# Fitting a minibinder to the charges and rings of a DUF960 protein

A surface that mixes charged and oily side chains poses an awkward chemical problem. Covering the oily groups is favorable, but stripping water from nearby charges costs energy unless they find new partners. The target here, a DUF960 domain-containing protein from Streptococcus, presented such a site, with glutamates along its strands and aromatic rings on a neighboring loop.

Target sequence: MRELYSLEKKWIKLMLKADFKGKKIITEQLSNAYVVSEEIARGFASIKLGTFTRIRYPFPERVPITMLVYIDDFKGYRPIEFLLHVVDGYVDELEIFDAAGFDIEDYSSIPLDNIKYQT

Starting minibinder, 67 residues: NKKEELERLVAIAYKWFKNYVERELRQAARYGDGDSDDLDIDAILKKFLSRYSPEFQKAFLAYLAAQ

The predicted pose of the binder on its target:
């Protein structure tokens, strides 16, 4: 169990700029979030989350918000996806996925200046 | 040549689509009620393509039809 890193907080802050169903509840859960574990593999990272907040997210969406970060290689056709998973009403995972693949050292170098959202 | 570049990008994106399907299978196994036998490939394809322009989507679908 650890606190979120400043980079992880930055990603979450950017994701919360989107407008999506139940955003106020998700924001509250993330303001009291901690990291349970992490798993790193080729092309994805899984940051498992918990929260001290007891306000349940009441909607059925397992992934209420996805942030698409477009990398300038391949003429902007390569998005890295940041997905927030909600399980049983609570934030459960921040997933980072790149179908083209990358390793852990590329996470801090992901440029955050071309962002789109999917809800 | 913009047409040739688009065709090249589509061929690369096809490889990424395969990885995207593998991701959807992994997520179904992790968060689903069991096996991923009920995976809706058509919905996955639409979700994948929704990030691209209509011109790219048309080219990608033509590429798939030729495979």
């Amino acid at each position: 169990m650890r606190e979120l890193y400043s980079l992880e907080k930055k990603w979450i802050k950017l994701m919360l700029k989107a407008d999506f169903k139940g955003k106020k509840i998700i924001t509250e859960q993330l303001s009291n979030a901690y990291v349970v574990s992490e798993e790193i593999a080729r092309g994805f990272a899984s940051i498992k989350l918990g929260t001290f907040t007891r306000i349940r997210y009441p909607f059925p969406e397992r992934v209420p918000i996805t942030m698409l970060v477009y990398i300038d290689d391949f003429k902007g056709y390569r998005p890295i996806e940041f997905l927030l998973h909600v399980v049983d009403g609570y934030v459960d995972e921040l997933e980072i996925f790149d179908a083209a693949g990358f390793d852990i050292e590329d996470y801090s170098s992901i440029p955050l200046d071309n962002i789109k959202y999917q809800t | 040549n913009k047409k040739e570049e688009l065709e090249r990008l589509v061929a690369i994106a096809y490889k990424w689509f395969k990885n995207y399907v593998e991701r959807e299978l992994r997520q179904a196994a992790r968060y689903g009620d069991g096996d991923s036998d009920d995976l809706d490939i058509d919905a996955i394809l639409k979700k994948f393509l929704s990030r691209y322009s209509p011109e790219f989507q048309k080219a990608f679908l033509a590429y798939l039809a030729a495979q």

All structures and binding effects described here were computed, not measured. Each variant was made from, and compared with, the best binder so far, called the template.

## The aromatic loop and its surroundings

The first variant, R26E+F56Y, was predicted to make binding much weaker. In the template, binder R26 rested against target F44, and binder F56 against target Y77. The variant had no reliable modelled placement, so the cost could have come from the reversed charge, the added hydroxyl or both.

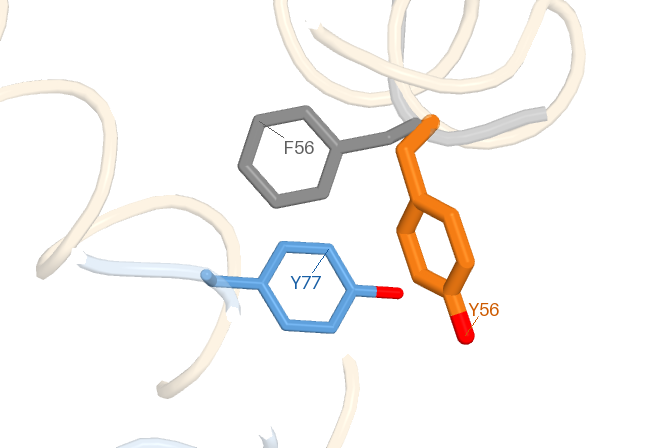
F56Y beside target Y77, with the variant overlaid on the template's pose, the old side chain gray, the new one orange and the target blue. Only one of the repeated predictions is pictured each time, with dashes for its possible hydrogen bonds; the text counts only contacts that most of the models share.

Under L9M+R26K, predicted affinity went down. L9, on the binder's first helix, had nestled against target F74 and Y77. Both mutations conserved general character, one oily and one positive, yet the binding pose became uncertain, leaving no contacts to explain the decline.

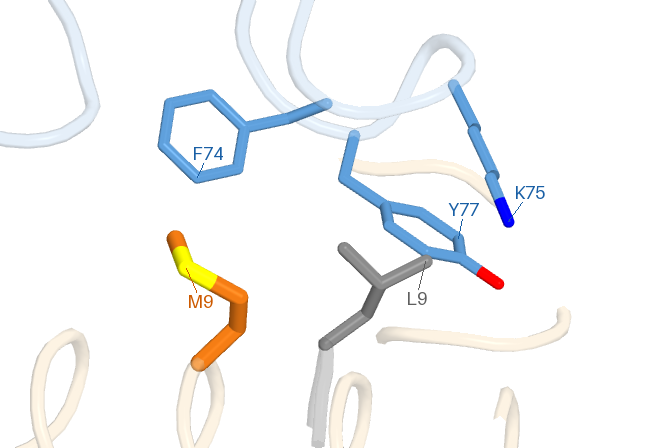
L9M beside target F74, K75 and Y77.

For Y52W, binding was expected to be weaker than the template's. Y52, in a binder loop, had touched target Y77 and hydrogen-bonded to its backbone. No dependable pose emerged, but tryptophan is larger and lacks tyrosine's hydroxyl, so it may have been unable to reproduce that fit.

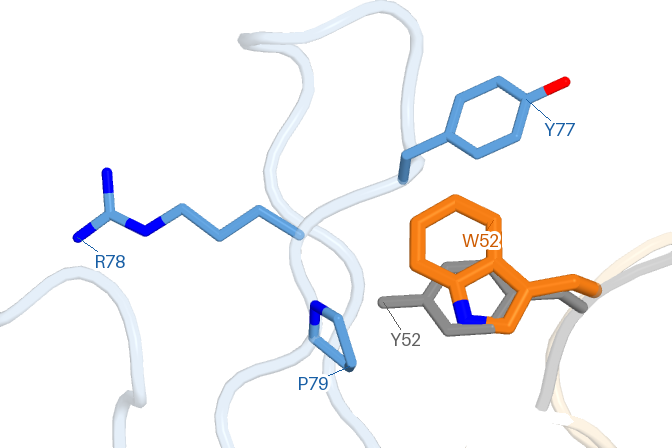
Y52W overlaid on the template's pose, near target Y77, R78 and P79.

## Along the first helix

Q27N+R30K performed better than the template in the prediction, and both mutations were carried forward. The shorter N27 kept the hydrogen bond to target E95, while K30 kept the salt bridge, a pairing of opposite charges, with target E93 despite lying near the target's positive K48. Binder R23 also gained a salt bridge to target E81. The smaller side chains may have let the helix settle against the acidic strands, though neither could be credited alone.

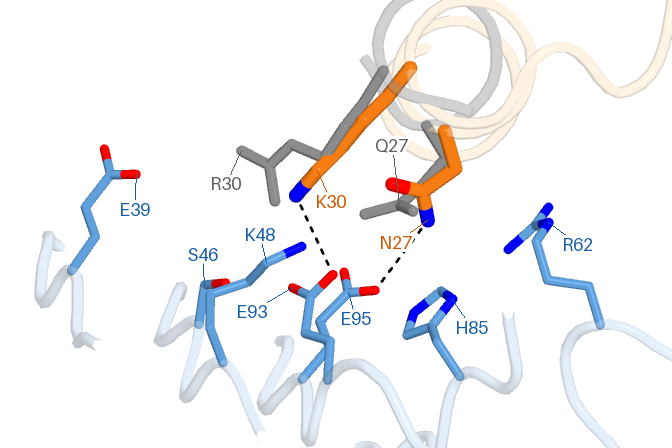
Q27N+R30K among target residues including K48, E93 and E95.

On its own, L9M was predicted to make binding about the same. Leucine had touched target F74, K75 and Y77, and methionine retained the two rings. Either oily side chain apparently served, which cast suspicion on R26K in the earlier pair, although the template had since changed.

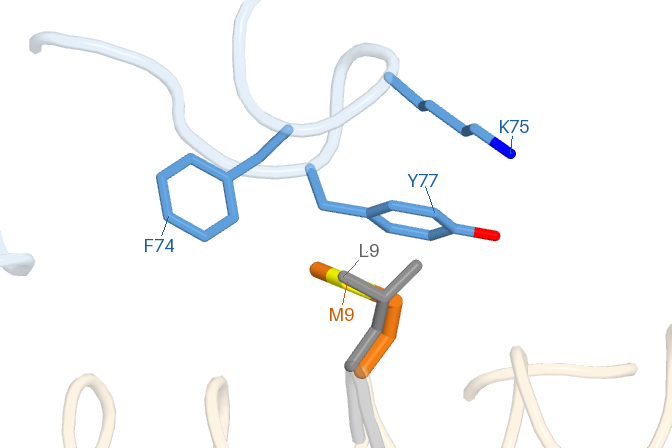
L9M alone, with target F74, K75 and Y77.

## Where the helices meet the strands and loop

With I12W+R51W, modelled affinity fell sharply. Binder I12 had lain against target F74. R51, on the binder's second helix, had touched target L68, formed a salt bridge with target E81 and made a backbone hydrogen bond to target Y70. The variant could not be placed reliably, and crowding by either tryptophan was a plausible cause.

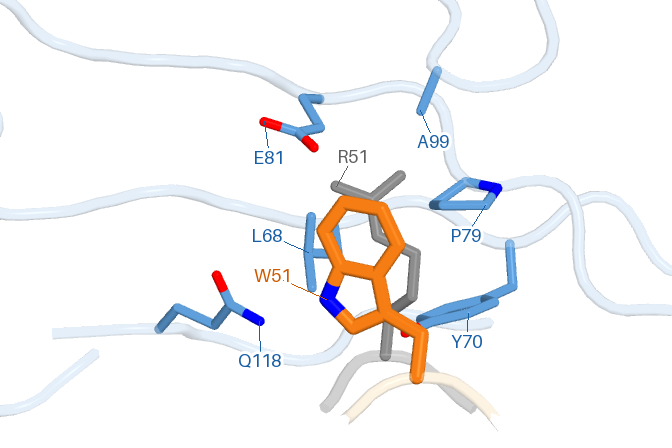
R51W near target L68, Y70, P79 and E81.

Expected binding for N27R+F56M was far weaker than the template's. The mutations replaced a compact hydrogen-bond partner for target E95 and a ring that met target Y77. Arginine near glutamate looks attractive, but a long side chain needs room as well as an opposite charge. Without a trustworthy pose, the responsible mutation remained unclear.

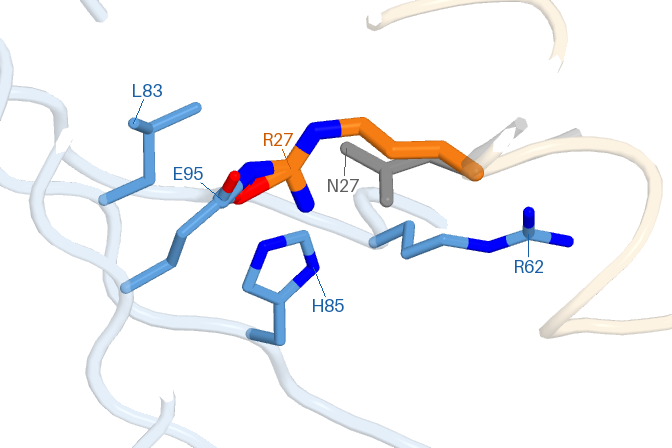
N27R near target R62, L83, H85 and E95.

R51M+F56L outperformed the template in the prediction and replaced it. M51 gave up the salt bridge but still lay against target L68 and E81 and kept its backbone bond to target Y70, suggesting that arginine's charge was dispensable here. On the third helix, L56 met target F74 instead of Y77, and binder L9 and Y52 also let go of Y77. These contacts did not readily explain the gain.

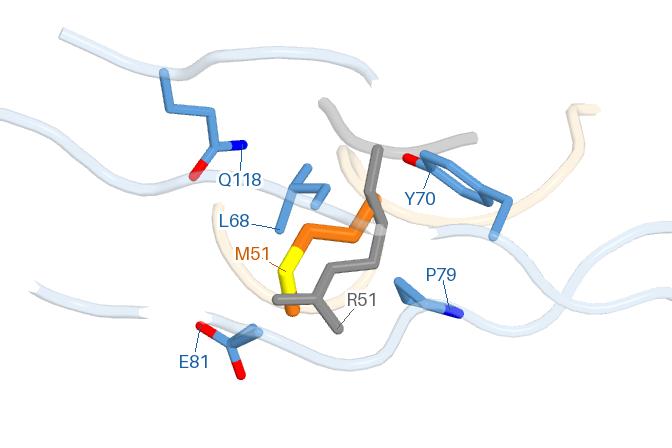
R51M with target L68, Y70, P79, E81 and Q118.

D33G+M51S was predicted to weaken binding greatly. Binder loop position 33 made no lasting contact before or after. S51 abandoned methionine's contacts and hydrogen-bonded to target R78, which binder F48 and Y52 now touched too. Meanwhile, binder L9 and I12 lost target F74, and binder Y52 lost target P79. Serine may have been too small and polar to keep the helix seated, though glycine's flexibility could have contributed.

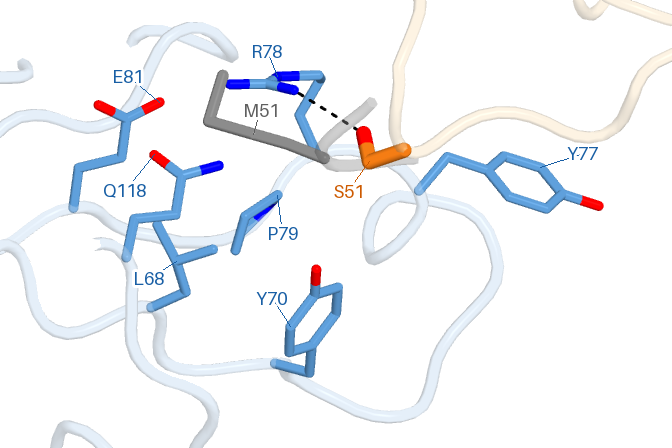
M51S among target residues including L68, Y70, R78 and E81.

## The acidic strands and their neighbors

Under R23L, computed affinity dropped steeply. Binder R23 had bridged target E81 and E95 while leaning on target F97. Leucine could offer an oily surface to the ring but nothing to the carboxylates, a likely reason that no convincing pose remained.

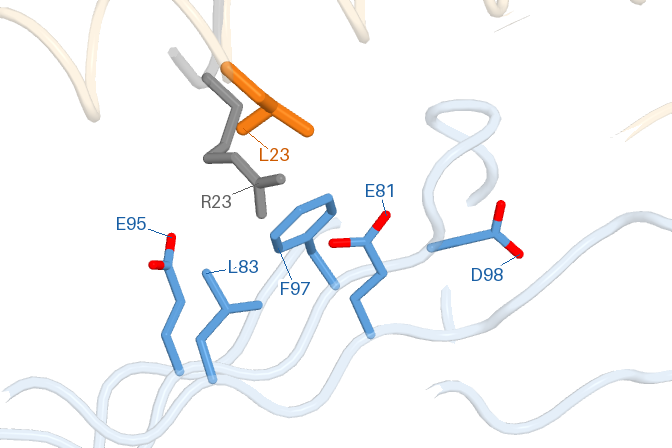
R23L near target E81, L83, E95 and F97.

For R23L+D33G, binding was likewise expected to be far weaker than the template's, and the placement was again uncertain. Glycine at a loop position with no stable target contact did not make up for the missing arginine.

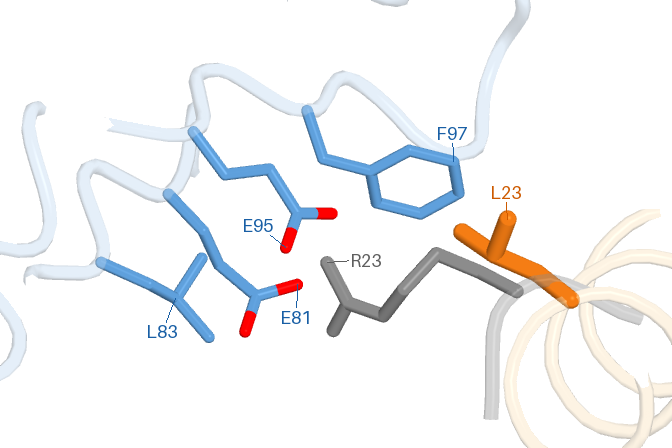
R23L superimposed on the template's pose, beside target E81, L83, E95 and F97.

W16Y+M51W performed far worse in the prediction, with no settled pose. Binder W16 had spanned target F74, R78, A99 and A100, a stretch that tyrosine might cover less well. Tryptophan at binder position 51 had now appeared in two large declines, consistent with limited room near target L68, though it was never tested alone.

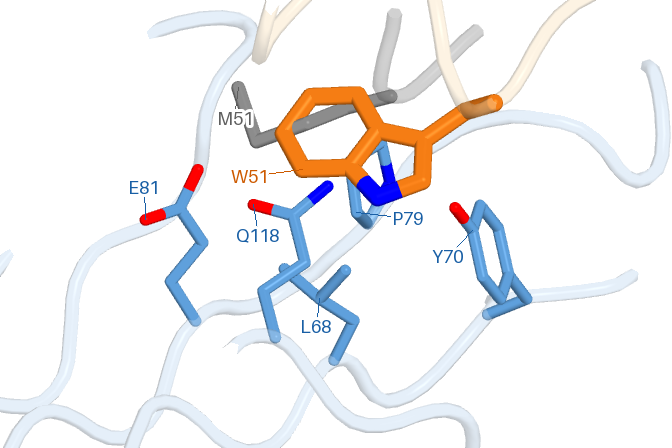
M51W beside target L68, Y70, P79, E81 and Q118.

K30E was predicted to make binding much weaker. Binder K30 had paired with target E93 while sitting close to target K48, so either charge might have seemed suitable. The variant lacked a reliable pose, but its outcome suggested that trading the salt bridge for repulsion from E93 outweighed any attraction to K48.

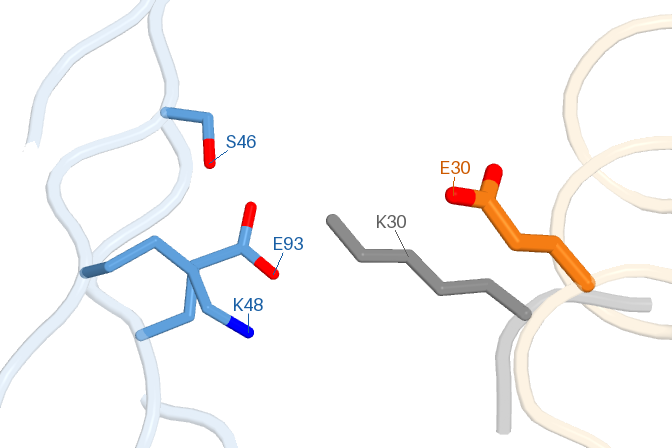
K30E overlaid on the template's pose, with target S46, K48 and E93.

## Around target K75 and Y77

With E5Q+D33Q, predicted affinity went down. E5, near the start of the binder's first helix, had formed a salt bridge with target K75, whereas neutral Q5 found no lasting partner. Q33 only grazed target R62. The lost charge pair was the simplest explanation, although the mutations were not separated.

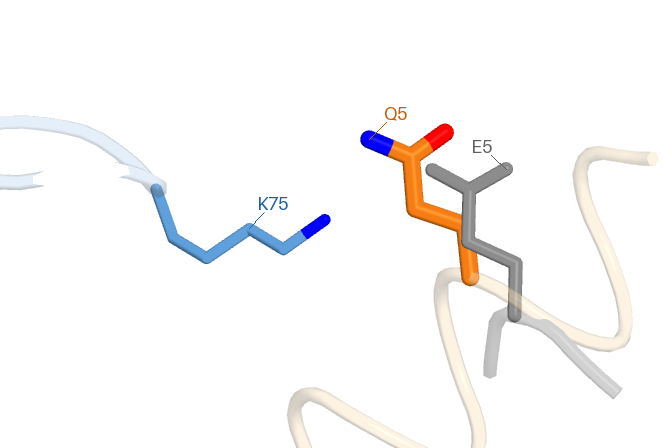
E5Q beside target K75.

For S53P, binding was expected to be stronger than the template's, and the mutation was kept. In the loop before the binder's third helix, serine had merely brushed target K75. Proline sat against target Y77, and binder Y52 regained contact with that ring. Proline pairs well with aromatic faces and restricts the backbone, so it may have both added contact and steadied the loop.

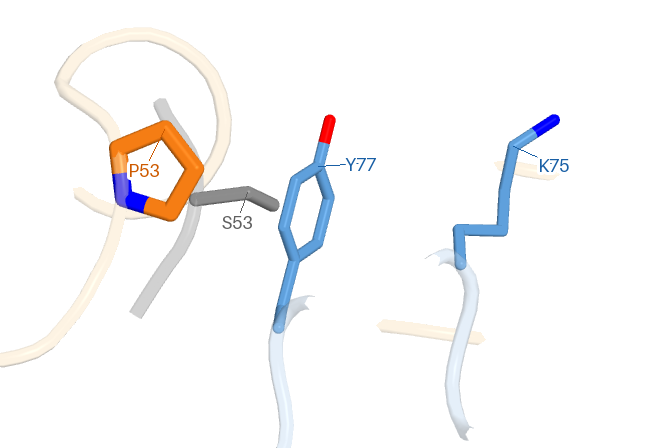
S53P with target K75 and Y77.

L9M+K15P performed better than the template in the prediction and was adopted. M9 kept leucine's contacts with target F74 and K75 and also reached target Y77, while binder Y52 gained target F74. Binder position 15 had no persistent contact as either residue. Proline usually disturbs a helix and might have adjusted this one's shape. Since L9M alone had been neutral on an earlier template, the gain could have reflected K15P, methionine's new surroundings or both.

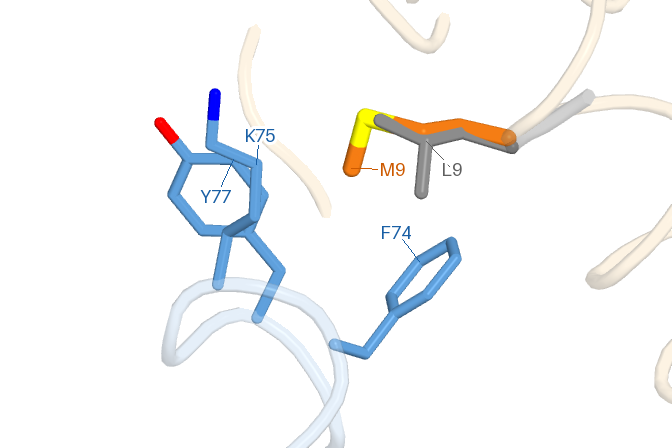
L9M in the paired variant, beside target F74, K75 and Y77.

## The whole interface

That variant was the best overall, carrying L9M+K15P+Q27N+R30K+R51M+S53P+F56L. Its interface was modelled with confidence, and its predicted binding was far better than the starting design's.

Final sequence: NKKEELERMVAIAYPWFKNYVERELRNAAKYGDGDSDDLDIDAILKKFLSMYPPELQKAFLAYLAAQ

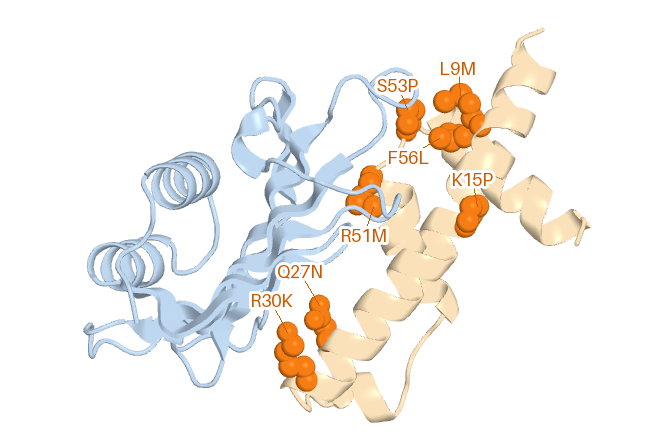
The final complex, with the target pale blue, the binder pale orange and side chains that differ from the start as orange spheres.

Across the acidic strands, the predictions favored positive and polar binder residues: R23 bridging target E81 and E95, N27 hydrogen-bonding to E95, and K30 pairing with target E93. Single mutations gave the clearest support to R23 and K30. Elsewhere the charges ran the other way, with binder E5 and D33 meeting target K75 and R62. Binder N19, Y31 and S50 added hydrogen bonds but were never varied.

Around target F74 and Y77, the predictions favored a largely nonpolar cover of binder M9, I12, W16, Y52, P53 and L56, with a flexible, medium-sized M51 against target L68 and P79. They disfavored leucine at binder position 23, a negative charge at 30 and tryptophan at 52. Paired mutations warned less directly against tryptophan at 12 or 51, serine at 51, a smaller ring at 16, replacing R26 and neutralizing E5. Overall, the modelled target preferred matched charges and closely fitted oily side chains to added bulk.